Q: The target is an ADP-ribosyl cyclase/cyclic ADP-ribose hydrolase from fabids, possibly a single domain of it.

Target: MAINEEATPSPSSSRPWKYHVFLSFRGEDTRNNFTGHLCRALRQKGINTFMDDELRRGEDISTALLQAIEESKISIIVFSEDYASSKWCLDELVKILDCKKSFEQMVWPVFYKVDPSDIRNYRASFGKALANHECKFKDNMEKVQIWKAALKEAANLSGWPLLDEYFSIHPL

Starting minibinder: MRRRRRRRRLRRLRAKGREGLKKWYEETLDEYVEAIRRYDKVRNSKNPKARRKAIRELEEAFREYLEPLAELD

All structures and binding effects here are computational predictions, not measurements.

Classify the predicted effect of E26T+R63W on binding as increased, decreased or unchanged.

A: Decreased. The binder's R63, in helix 3, rests against the target's W160, while E26 in helix 2 only grazes the target's K45. The variant has no reliable pose, so the cause is unclear. The starting sequence remains the working design.

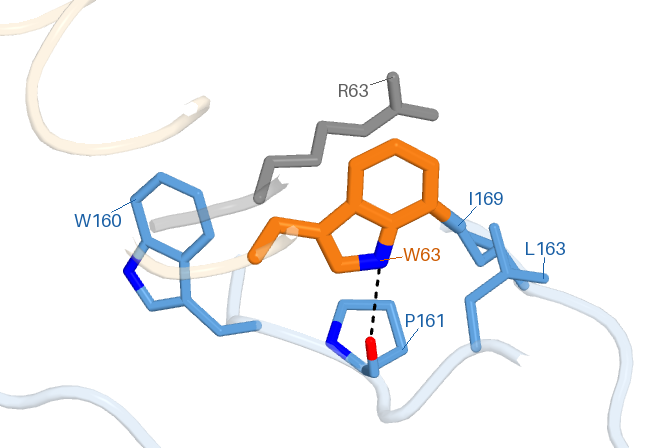
R63W near target W160, P161, L163 and I169, with the old side chain gray, the new one orange and target residues blue. Only one of the repeated predictions is pictured each time, with dashes for its possible hydrogen bonds; the discussion ignores those that don't recur across predictions.

Q: If we make L21Y+R63M, do we lose predicted affinity?

A: Yes, it falls, and the placement is uncertain. L21 in helix 2 has no lasting target contact, which points tentatively to R63. Methionine is long and flexible but lacks arginine's charge, which can favor stacking on a ring like that of target W160.

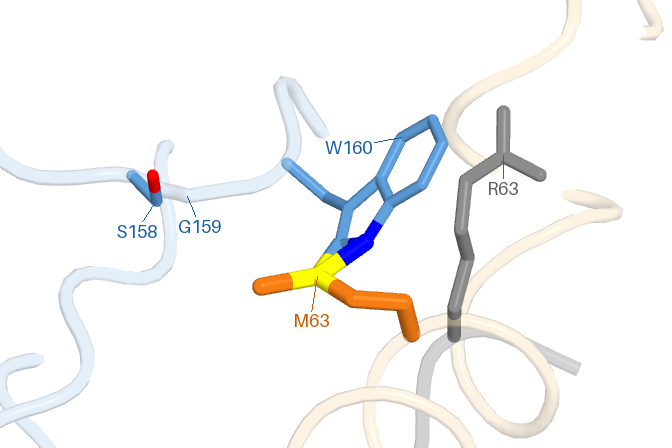
R63M near target S158, G159 and W160.

Q: Does E26R+R63K leave predicted binding intact?

A: No, it impairs it, and no dependable pose emerges. Lysine keeps the charge at 63 but lacks arginine's flat tip, while R26 may repel target K45. Either could matter, and the working design stays.

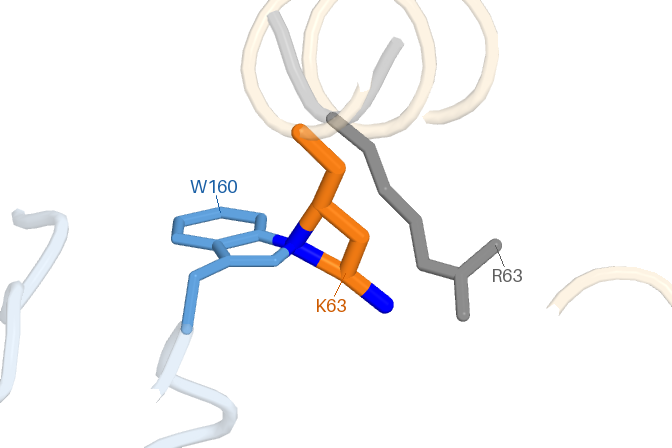
R63K beside target W160.

Q: Is R43P expected to increase affinity?

A: Yes, a large increase is expected. R43, in a binder loop, touches target W17 but sits near the positive K73. Proline makes no stable target contact, and binder Y25 also leaves target I169. Relief of charge repulsion plausibly outweighs those losses, and proline may stiffen the loop. This becomes the working design.

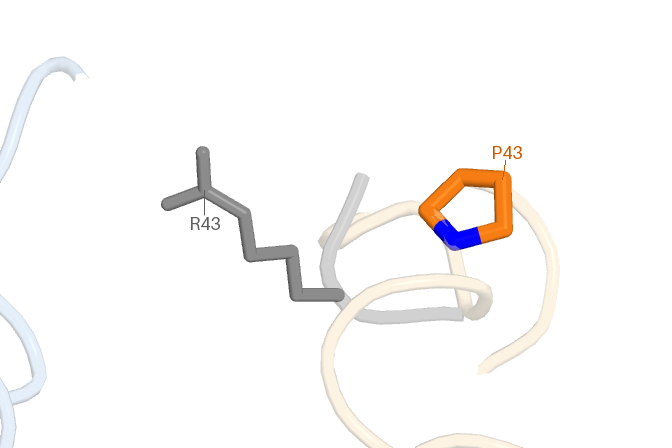
R43P, with the old binder overlaid on the new pose and no target residue close enough to show.

Q: In the prediction, does R7E+L66Y improve binding, or is it a liability?

A: It's a serious liability. R7 in helix 1 has no regular partner, but L66 in helix 3 nestles against target F34 and W160. A larger, more polar tyrosine may not fit there, though there is no trustworthy pose to confirm it.

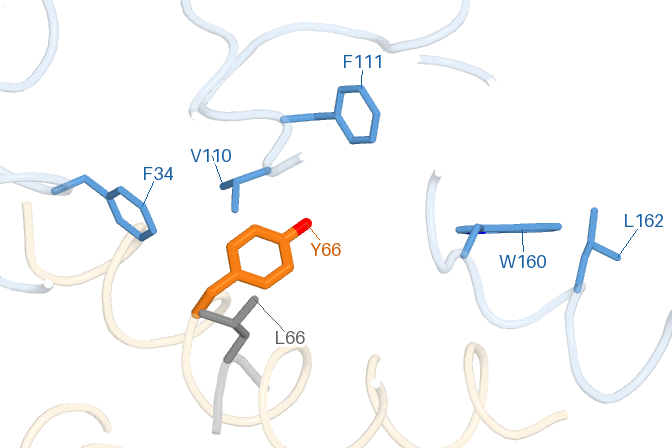
L66Y near target F34, V110, F111, W160 and L162.

Q: How does predicted binding shift, if at all, with E26K+D30E?

A: It shifts sharply downward, leaving the pose unresolved. In the working design, E26 and D30 on helix 2 both form salt bridges with target K45. Reversing one charge and lengthening the other side chain probably disrupts that pairing.

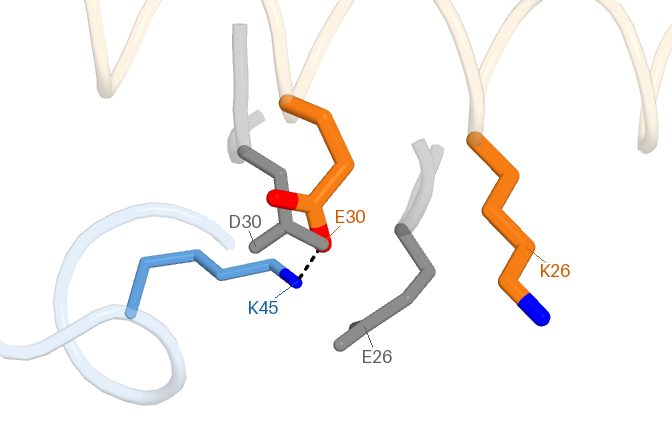
E26K and D30E beside target K45.

Q: How would you classify the predicted effect of Y39W?

A: Binding is decreased. Y39 in helix 2 lies against target M106. Tryptophan keeps that contact and reaches K73 and I74, but binder F62 loses target L38. The bigger ring may gain at one site by unseating another, so tyrosine stays.

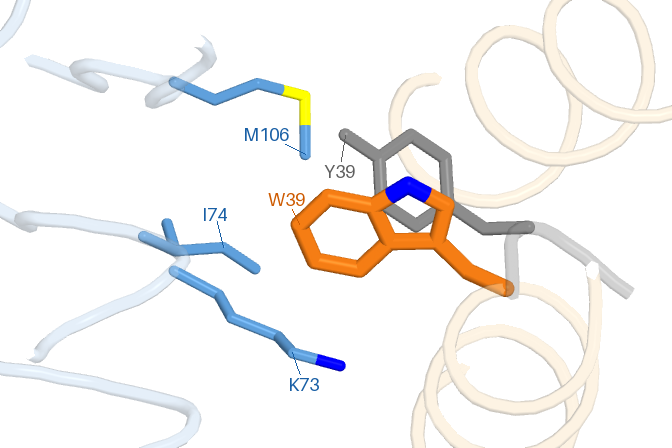
Y39W beside target K73, I74 and M106.

Q: Does I36F+A70Y cost us predicted affinity?

A: No, we gain it. In helix 2, F36 keeps isoleucine's contacts with target H20 and I47. In helix 3, A70 only brushes the target, whereas Y70 lies against F111 and F167 and hydrogen-bonds to the F111 backbone.

The pose moves: binder R63 gains a hydrogen bond to the target's G159 backbone, Y65 meets F34, and L66 trades W160 for V110, while Y32 leaves I47. Tyrosine's reach is an appealing explanation, but neither substitution is isolated. Both join the working design.

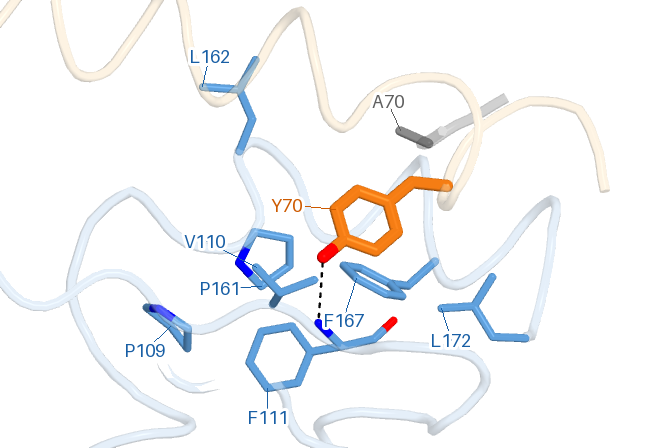
A70Y near target V110, F111, P161, L162 and F167.

Q: Is predicted binding preserved with P43R+E67I?

A: No, it is badly impaired. In helix 3, I67 touches target F167 where glutamate had no steady partner. However, R43 returns to target W17 and the like-charged K73, and binder R63 loses its backbone hydrogen bond as the pose changes. Renewed repulsion fits the earlier result at 43, so proline stays.

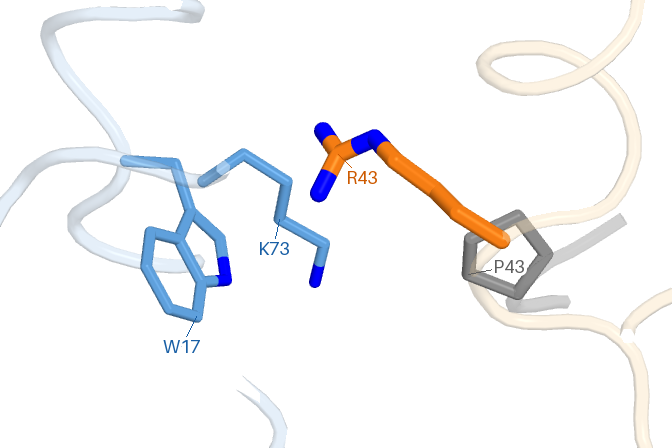
P43R beside target W17 and K73.

Q: Should we expect higher affinity from D30S+R63Q?

A: No; a large decrease is expected, with no reliable pose. Serine cannot form D30's salt bridge with target K45. Glutamine is shorter than arginine and neutral, so it may fail to hold target G159 and W160. Their separate costs are unknown.

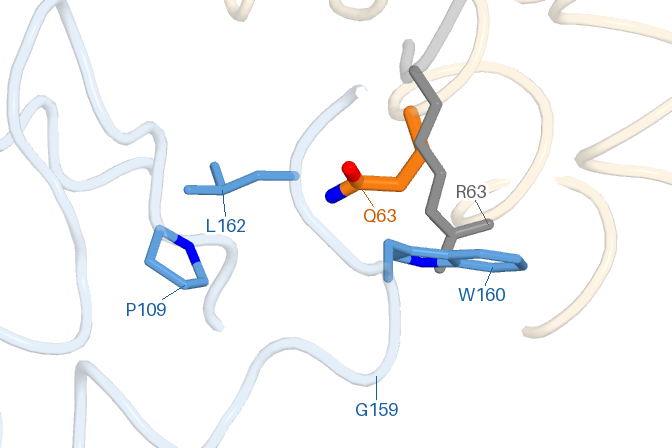
R63Q near target P109, G159, W160 and L162.

Q: Is Y39D+F62Y a predicted improvement or a liability?

A: A major liability, and the binder finds no convincing placement. F62 in helix 3 sits among target L38, I76, W108, V110 and W160, a greasy pocket likely to resist a hydroxyl. Aspartate also replaces the ring against target M106 with a charge.

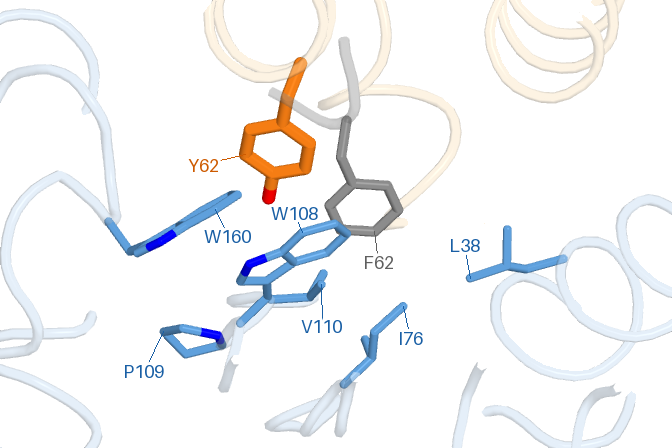
F62Y, overlaid on the earlier design's pose, among target L38, I76, W108, V110 and W160.

Q: Which way does modelled binding move with F36L+R37W?

A: Steeply downward. L36 keeps target I47 but loses H20. Next to it in helix 2, R37 skims target K45, while tryptophan finds no lasting partner. The binder shifts, and its D40 gains a hydrogen bond to H20, but R63 lets go of G159 and Y65 of F34. Leucine may fill this site less well than phenylalanine.

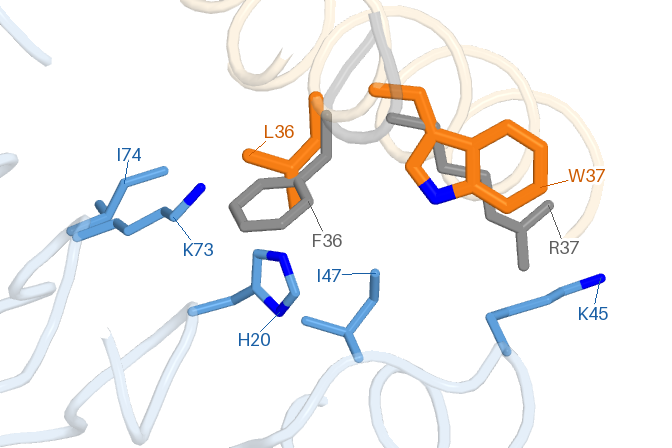
F36L and R37W near target H20, K45, I47, K73 and I74.

Q: Is predicted binding increased, decreased or unchanged by V33W+Y39K?

A: Greatly decreased, with no settled pose. The small V33 in helix 2 fits against target K45 and I47, where tryptophan may be too bulky. K39 gives up the aromatic contact with target M106 and could put a positive charge near K73.

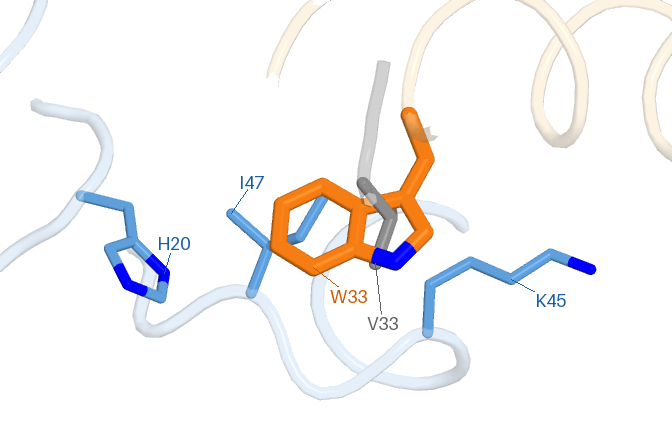
V33W near target H20, K45 and I47.

Q: If we make Y39W on the current working design, do we lose predicted affinity?

A: Yes, it falls heavily. Tryptophan again reaches target K73 and I74 as well as M106, but the pose moves, and binder Y65, L66 and L69 lose target F34, V110 and Y112, respectively. In both backgrounds, extra bulk here seems to loosen helix 3.

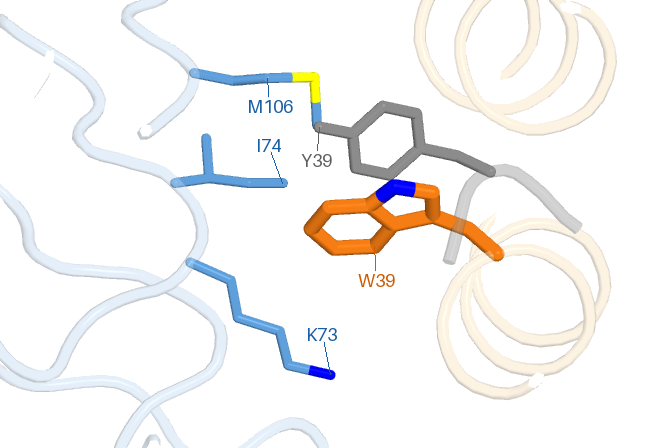
Y39W against target K73, I74 and M106.

Q: Does Y32F+E67I leave modelled binding intact?

A: Yes, and it improves it. F32 in helix 2 keeps the contacts with target L42 and W108, shedding a hydroxyl that may be unwelcome in such nonpolar surroundings. I67 only grazes target F167.

As the pose adjusts, binder L10 reaches F167, F36 reaches V21, and E59 hydrogen-bonds to W108, while V33 loses I47, F62 loses L38, and Y65 loses F34. Credit cannot be divided, but I67 is evidently tolerated, which further implicates R43 in the earlier P43R+E67I loss. Both substitutions enter the working design.

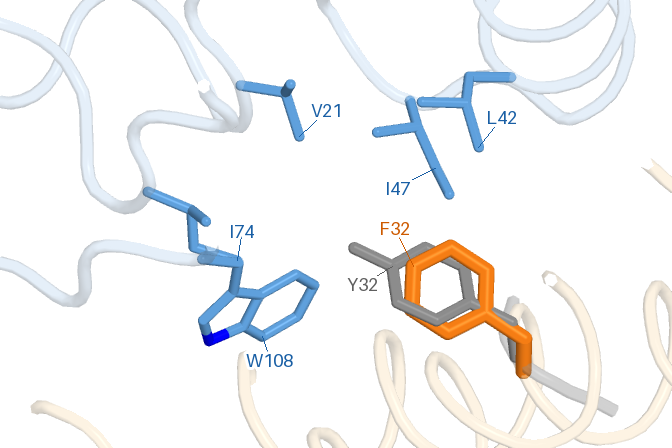
Y32F near target V21, L42, I47, I74 and W108.

Q: Is F62E+L69F expected to raise affinity?

A: No; a large decrease is expected, and the pose is in doubt. Glutamate would bury a charge in the hydrophobic pocket around target I76 and W108. Further along helix 3, phenylalanine may crowd target F34 and L38, where L69 sits.

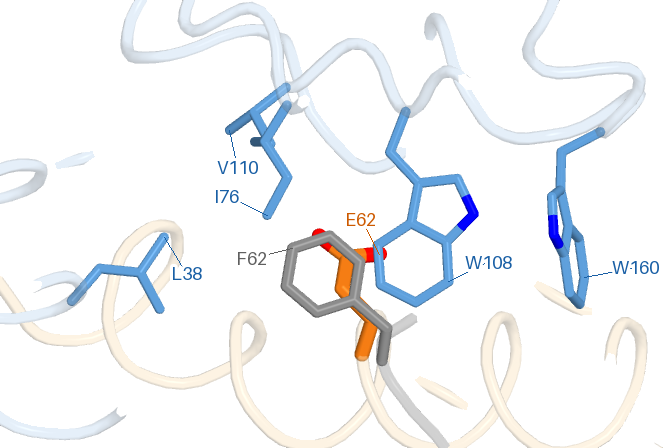
F62E among target L38, I76, W108, V110 and W160.

Q: Is R7H+I67F predicted to help binding or hurt it?

A: It hurts. Neither residue at 7 holds the target, and F67 loses isoleucine's light touch on target F167. The shifted pose restores some packing by binder V33, F62 and L66, but separates L10 from target F167, and E59 from W108 and W160. The substituted residues' own contacts explain little of this.

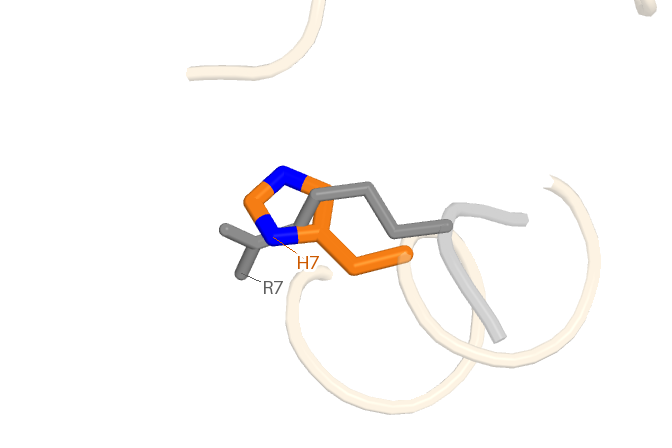
R7H, with the old binder overlaid on the new pose and no target residue close enough to show.

Q: What shift in binding, if any, is predicted for I67D+Y70W?

A: A large one downward. Y70 now lies against target Y112, K113, L163 and F167; tryptophan keeps only Y112 of these and adds V110. D67 makes no stable contact. The binder moves, gaining some packing by V33 and Y65, but L10 loses target F167, F62 loses W160, and E59 loses its hydrogen bond to W108. Both substitutions may weaken the hold around F167.

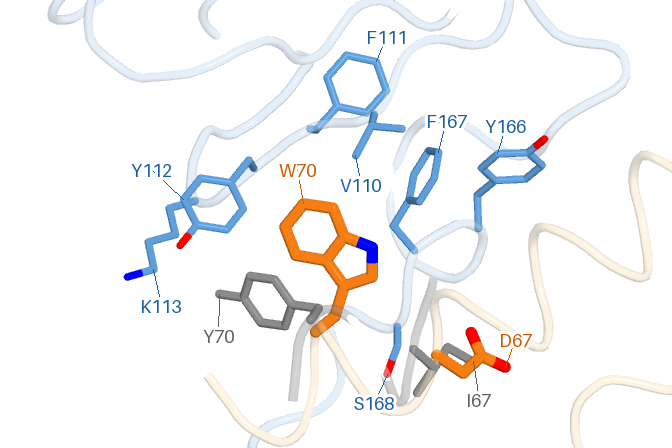
I67D and Y70W near target V110, Y112, K113 and F167.

Q: Which design is best overall?

A: The working design carrying Y32F+I36F+R43P+E67I+A70Y. It has a confidently modelled interface and is predicted to bind far better than the start.

Its sequence: MRRRRRRRRLRRLRAKGREGLKKWYEETLDEFVEAFRRYDKVPNSKNPKARRKAIRELEEAFREYLIPLYELD

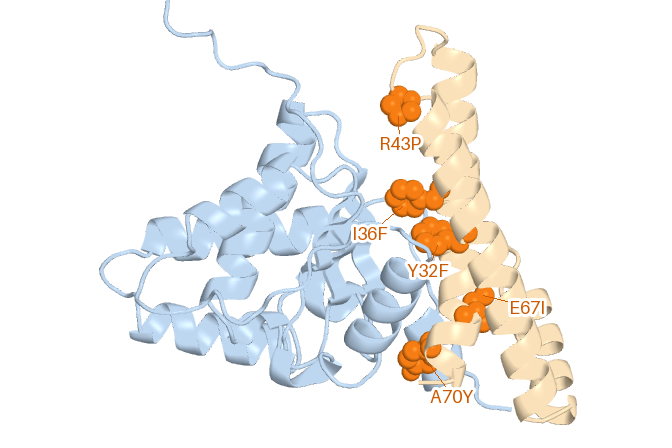
The final complex, with the target pale blue, the binder pale orange and side chains that differ from the start as orange spheres.

Q: What does this target want from a binder?

A: The predictions favor a closely fitted hydrophobic face on helices 2 and 3. That means phenylalanine at 32 against target L42 and W108, at 36 against H20, V21, I47 and I74, and at 62 among I76, W108, V110 and W160. Tyrosine suits 39, against M106, and 70, against Y112 and F167. Aliphatic side chains at 33, 66, 67 and 69 complete the favored set.

Around that face, the favored design pairs its D30 with target K45, D40 with K73 and R51 with E104. Its E59 hydrogen-bonds to W108, and R63 engages G159 and W160. Every design replacing R63 fares worse, though each also carries another substitution.

The clearest things to avoid are arginine at 43 near target K73, where proline is favored, and tryptophan at 39. Paired substitutions also argue, less directly, against polarity at 62, extra bulk at 33, 66, 69 or 70, and disturbing the acidic residues facing target K45.